# Designing an antibody Fv against an ASCH domain protein

The target is an ASCH domain-containing protein from the TACK group.

Target sequence: MPTFLAKKEVFIWLMQGKKTIDVRKGNPQRGGTIQFICGPHRLLLRVVETQSGRLSDVIRPDNFRQVIPSATSVDDAVAYLRRIYGVYDGVFTAYTVAP

Starting Fv, with VH and VL each numbered sequentially: VH: QVQLVQSGAEVKKPGASVKVSCKASGYTFTDYNISWVRQAPGQGLEWMGVIDSINTTSYAQKLQGRVTMTTDTSTSTAYMELRSLRSDDTAVYYCARLRNSAADVWGQGTTVTVSS VL: DIQMTQSPSSLSASVGDRVTITCRASEDIDNFLSWYQQKPGKAPKLLIYAASTLHTGVPSRFSGSGSGTDFTLTISSLQPEDFATYYCQQFLPPFTFGQGTKLEIK

Every structure and binding outcome here is a computed prediction, and none has been measured.

## The VH loops

Should we expect serine in place of VH Asn100 to alter binding?

Result: Predicted binding stays about the same, so the starting design remains the reference, our best so far. Asparagine only grazes target Met1, and serine brushes Met1, Pro2 and Thr3. VH Ser101 loses its hydrogen bond to the Met1 backbone at no evident cost.

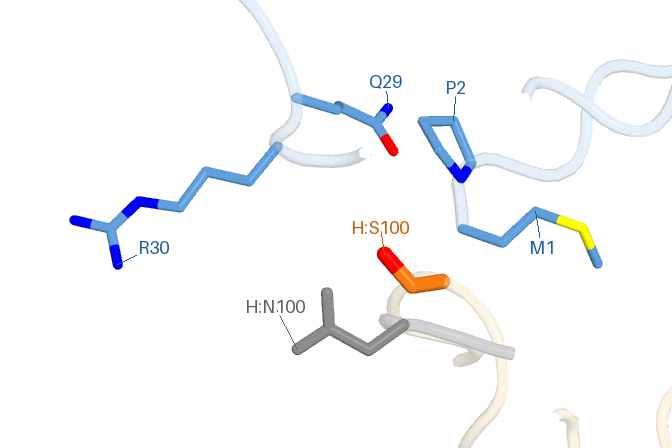
Serine (orange) in place of VH Asn100 (gray), with target Met1, Pro2, Gln29 and Arg30 (blue). Dashes in these pictures mark polar contacts in a single prediction; only those that persist from model to model count as bonds in the text.

How does a design with threonine in place of VH Asp31 compare?

Result: It is predicted to bind far more weakly and cannot be placed reliably on the target. Aspartate bonds to target Gln29 through its backbone, which threonine shares, so that contact does not explain the loss.

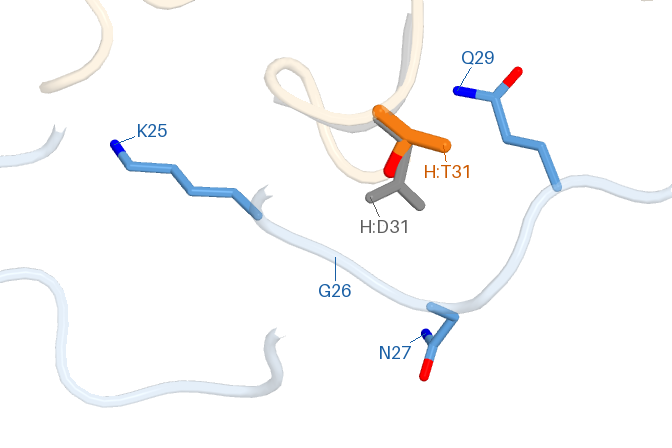
Threonine in place of VH Asp31, laid onto the earlier pose, with target Lys25, Gly26 and Gln29.

Is glutamate in place of VH Asp52, with leucine in place of VL Phe95, an improvement?

Result: No, it is a large predicted step backward, with no dependable pose. In the reference, VH Asp52 rests against target Leu5, and VL Phe95 against target Ile37. A longer acid or a smaller hydrophobic group could spoil either fit.

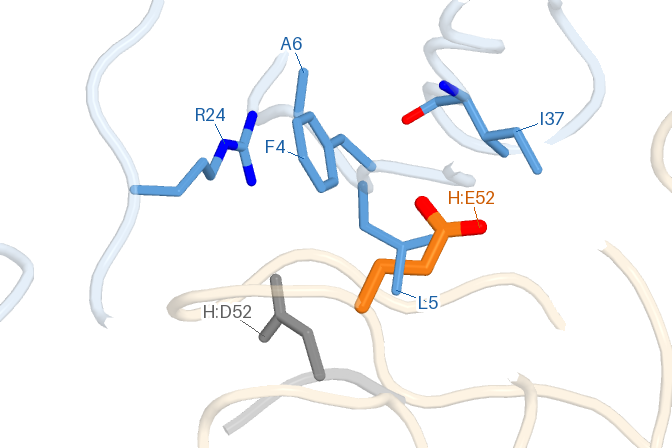
Glutamate in place of VH Asp52, laid onto the earlier pose, with target Leu5, Arg24 and Ile37.

Should we prioritize proline in place of VH Ile51?

Result: No, predicted binding falls sharply and the pose becomes uncertain. Isoleucine hardly reaches target Leu5, but its neighbors VH Val50 and Asp52 both lie against it. Proline restricts the backbone and may distort this stretch.

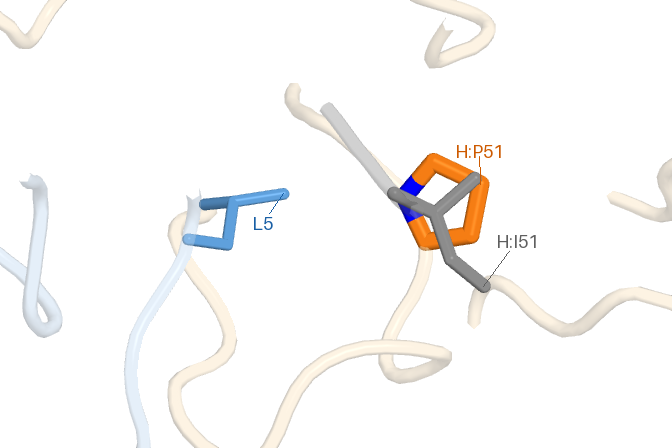
Proline in place of VH Ile51, laid onto the earlier pose, with target Leu5.

## CDR-H1 and its surroundings

Do aspartate in place of VH Thr30 and glutamate in place of VH Asp31 strengthen or weaken the complex?

Result: They strengthen the modelled complex greatly, and this design becomes the reference. Where threonine skimmed target Lys25, aspartate forms a salt bridge with it and lies against target Tyr88. Glutamate keeps the backbone bond to target Gln29 and adds contact with Gly26. VH Ser53, Thr56 and Ser101 gain hydrogen bonds to target Lys25, Lys7 and Thr3, respectively.

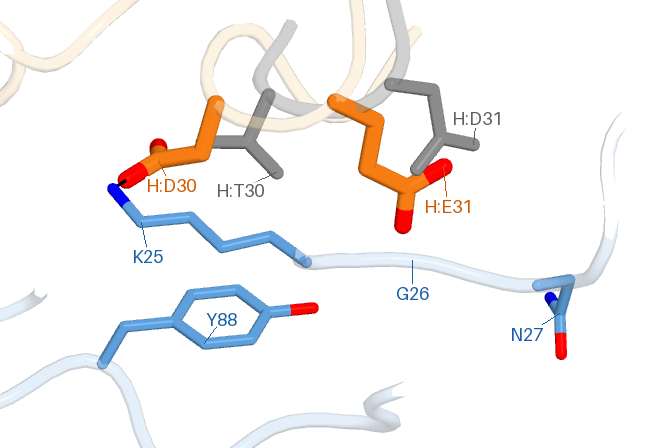
Aspartate in place of VH Thr30 and glutamate in place of VH Asp31, with target Lys25, Gly26 and Tyr88.

Would you keep threonine in place of VH Glu31?

Result: Predicted binding hardly shifts, so glutamate stays. Threonine preserves the contacts with target Gly26 and Gln29 and also meets Lys25. This design differs from the earlier, much weaker threonine design only by VH Asp30, which suggests that aspartate anchors the loop.

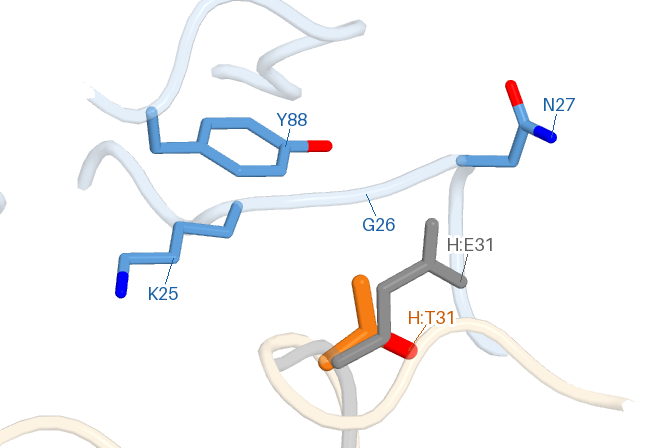
Threonine in place of VH Glu31, with target Lys25, Gly26 and Tyr88.

Should we expect asparagine in place of VH Asp52, with arginine in place of VL Glu27, to leave binding intact?

Result: No, predicted binding is far worse, and no convincing pose emerges. Asparagine removes a charge beside target Leu5. Arginine replaces the salt-bridge partner of target Arg42 with a like charge, which may repel it. Either change could be responsible.

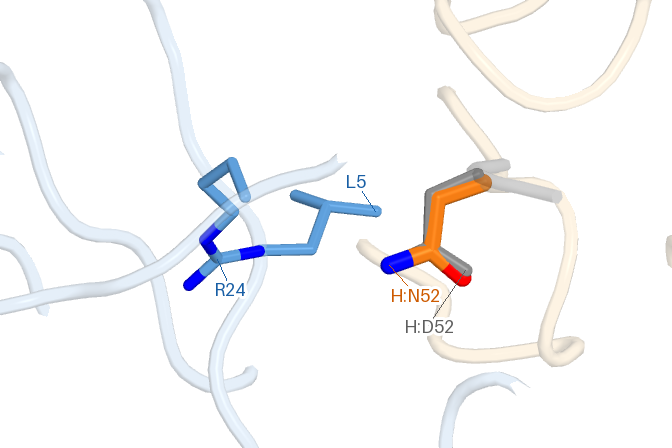
Asparagine in place of VH Asp52, with target Leu5 and Arg24.

How does a design bind with glutamate in place of VH Asp30 and leucine in place of VL Phe32?

Result: It is predicted to bind more weakly than the reference. Glutamate still touches target Lys25 but loses the salt bridge and the Tyr88 contact, and VH Ser53 also lets go of Lys25. Leucine meets target Met1 as phenylalanine did, so the visible damage centers on the longer acid.

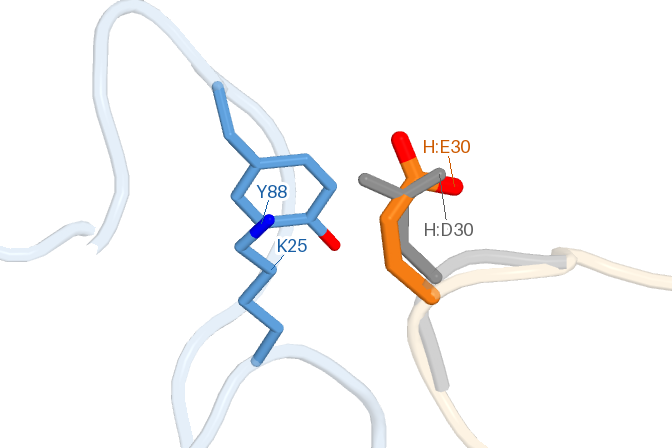
Glutamate in place of VH Asp30, with target Lys25 and Tyr88.

Is glutamate in place of VH Asp30 an improvement when paired with isoleucine in place of VH Tyr32?

Result: No, it is a predicted step backward. Glutamate only grazes target Lys25 and Gly26, and isoleucine loses tyrosine's faint contact with target Gln29. Neither design isolates glutamate, but both lose the salt bridge, suggesting that length matters alongside charge.

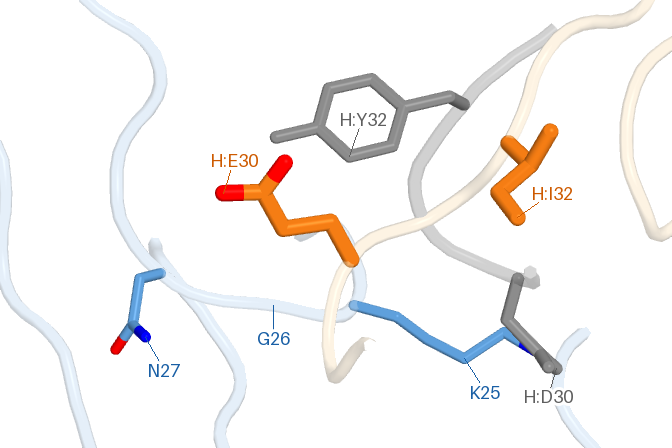
Glutamate in place of VH Asp30 and isoleucine in place of VH Tyr32, with the old binder laid onto the new pose, near target Lys25 and Gly26.

## The contacts around target Met1 and Lys25

Should we prioritize tyrosines in place of VL Phe32 and VL Phe91?

Result: Yes, predicted binding rises, and this becomes the reference. VL Tyr32 touches target Leu44 as well as Met1, while VL Tyr91 keeps its backbone bond to target Gln35 and now reaches Met1. Nearby contacts shift too: VL Leu92 gains target Leu44, and VL Pro93 trades packing on target Arg42 for Gln35. Neither tyrosine can take sole credit.

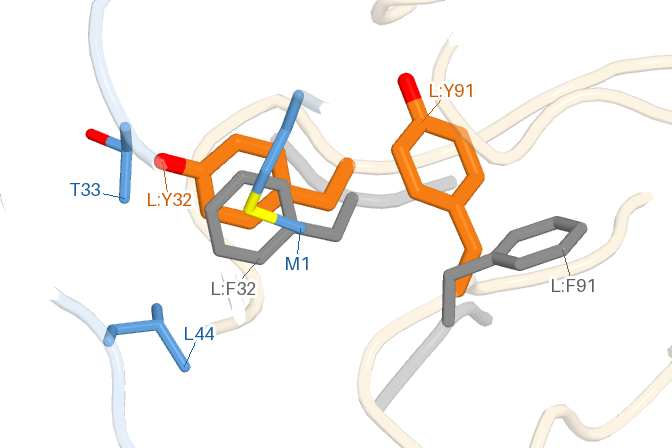
Tyrosines in place of VL Phe32 and Phe91, with target Met1, Thr33 and Leu44.

Do serine in place of VH Asn100 and phenylalanine in place of VL Tyr32 strengthen or weaken the complex?

Result: They weaken it in the prediction. Serine retains the hydrogen bonds that asparagine now makes to target Gln29 and Arg30. Phenylalanine keeps target Met1 but exchanges Leu44 for Thr33. Since serine was neutral earlier, losing tyrosine is the likelier cause, though the setting has changed.

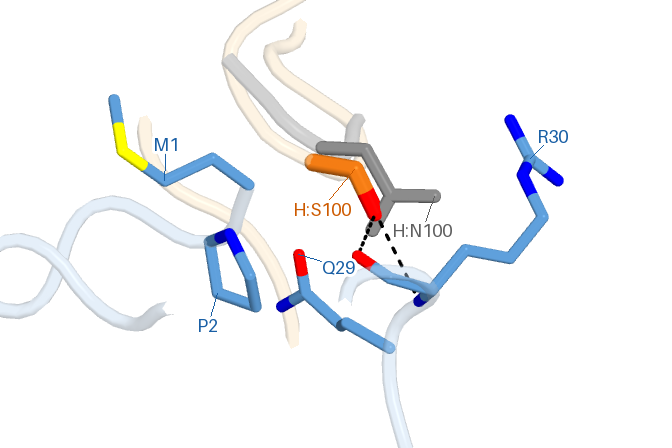
Serine in place of VH Asn100, with target Met1, Pro2, Gln29 and Arg30.

Would you keep aspartate in place of VH Glu31?

Result: Drop it, because predicted binding suffers. Glutamate in this reference lies against target Gly26 and hydrogen-bonds to Tyr88, whereas aspartate only brushes Gln29. VH Asp30, Ser53 and Ile54 lose contacts with target Tyr88, Lys25 and Ile84, respectively. Threonine was tolerated beside VH Asp30, so shortness alone is an unlikely explanation.

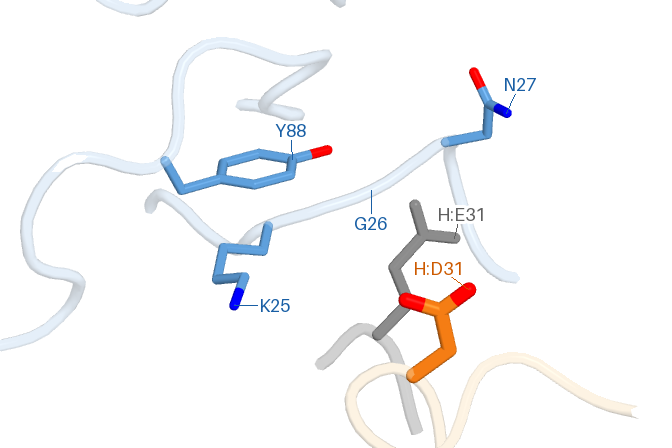
Aspartate in place of VH Glu31, with target Lys25, Gly26 and Tyr88.

Should we expect aspartate in place of VH Ile54 to alter binding?

Result: Yes, for the better by prediction, and it is carried forward. Aspartate keeps isoleucine's contacts with target Ile84 and Tyr85, both helical residues, and adds a salt bridge to Lys25. A position that looks hydrophobic apparently benefits from a charge when a lysine is within reach.

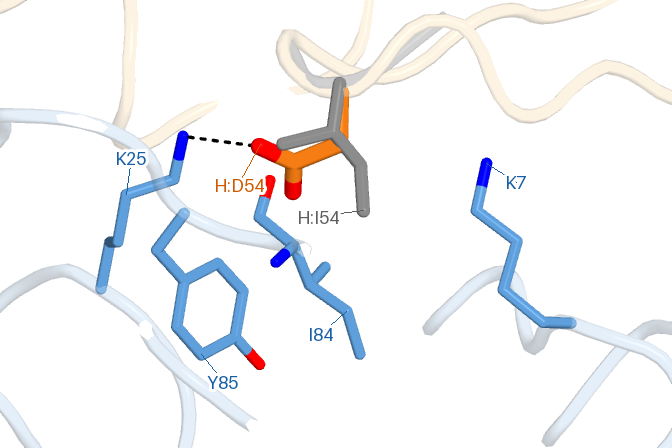
Aspartate in place of VH Ile54, with target Lys7, Lys25, Ile84 and Tyr85.

## CDR-L3 and neighboring loops

How does a design with phenylalanine in place of VL Pro93 compare?

Result: It is predicted to bind more tightly and becomes the reference. Proline touches target Gln35 and Ile37 and makes a backbone bond to Arg42. Phenylalanine keeps that bond, adds another to Gln35, and spreads across Ile37, Pro40 and Arg42. Both its broad ring and its backbone NH, which proline lacks, may help.

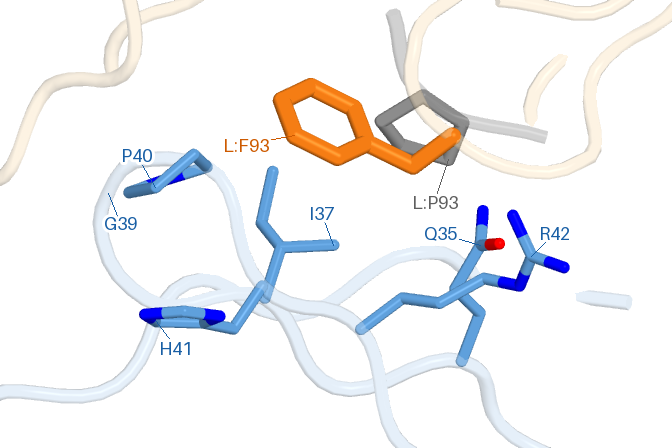
Phenylalanine in place of VL Pro93, with target Gln35, Ile37, Pro40 and Arg42.

Is leucine in place of VH Ser101, with isoleucine in place of VL Leu92, an improvement?

Result: No, predicted binding declines. Leucine touches target Met1 but gives up serine's hydrogen bonds to Met1 and Thr3, probably for want of a hydroxyl. Isoleucine retains target Arg42 but loses Leu44. VH Asn100 also loses its bond to target Gln29, and VL Tyr91 its contact with Met1. Both changes may contribute.

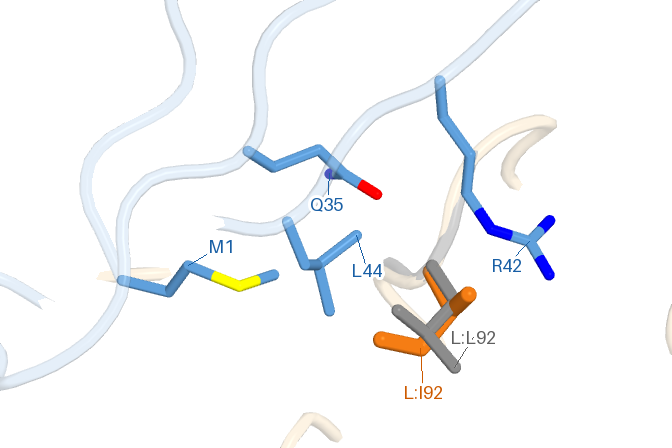
Isoleucine in place of VL Leu92, with target Met1, Gln35, Arg42 and Leu44.

Should we prioritize leucine in place of VH Ser58, with proline in place of VL Phe93?

Result: No, predicted binding falls. Leucine touches target Gly39 but lacks serine's hydrogen bond to its backbone. Proline gives up the bond to target Gln35 and the packing on Pro40 and Arg42. Undoing the earlier gain could account for the drop, leaving leucine's own effect unclear.

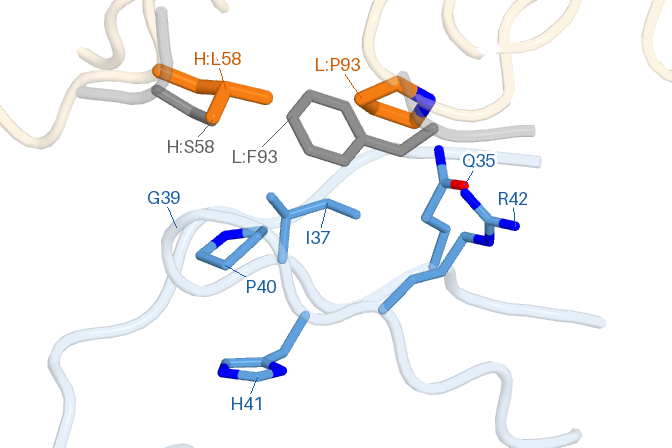
Leucine in place of VH Ser58 and proline in place of VL Phe93, with target Gln35, Gly39, Pro40 and Arg42.

## What the predictions favor

The best design carries VH Asp30, Glu31 and Asp54 with VL Tyr32, Tyr91 and Phe93. Its interface is modelled confidently, and it is predicted to bind far better than the start.

Final sequence: VH: QVQLVQSGAEVKKPGASVKVSCKASGYTFDEYNISWVRQAPGQGLEWMGVIDSDNTTSYAQKLQGRVTMTTDTSTSTAYMELRSLRSDDTAVYYCARLRNSAADVWGQGTTVTVSS VL: DIQMTQSPSSLSASVGDRVTITCRASEDIDNYLSWYQQKPGKAPKLLIYAASTLHTGVPSRFSGSGSGTDFTLTISSLQPEDFATYYCQQYLFPFTFGQGTKLEIK

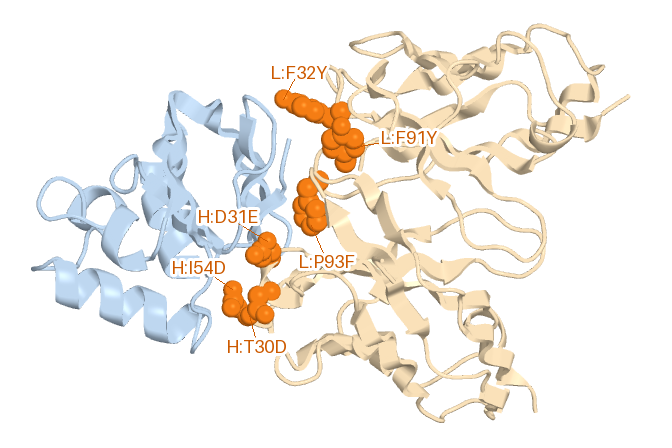
The final complex, with the target pale blue, the binder pale orange and the changed side chains as orange spheres.

The predictions favor short acids at VH 30 and 54 for target Lys25, with glutamate or threonine at VH 31. They favor aromatic cover from VL: tyrosines at 32 and 91 against target Met1, and phenylalanine at 93 over target Ile37, Pro40 and Arg42. VH Ser58 and Ser101 supply small polar groups for the target backbone, while VL Leu92 reaches target Leu44.

The changes to avoid are proline at VH 51 or VL 93, aspartate at VH 31, and threonine there without VH Asp30. Lengthening VH Asp30, replacing VH Asp52 or Ser101, and reversing the charge of VL Glu27 also look unfavorable, though each is tested only alongside another change.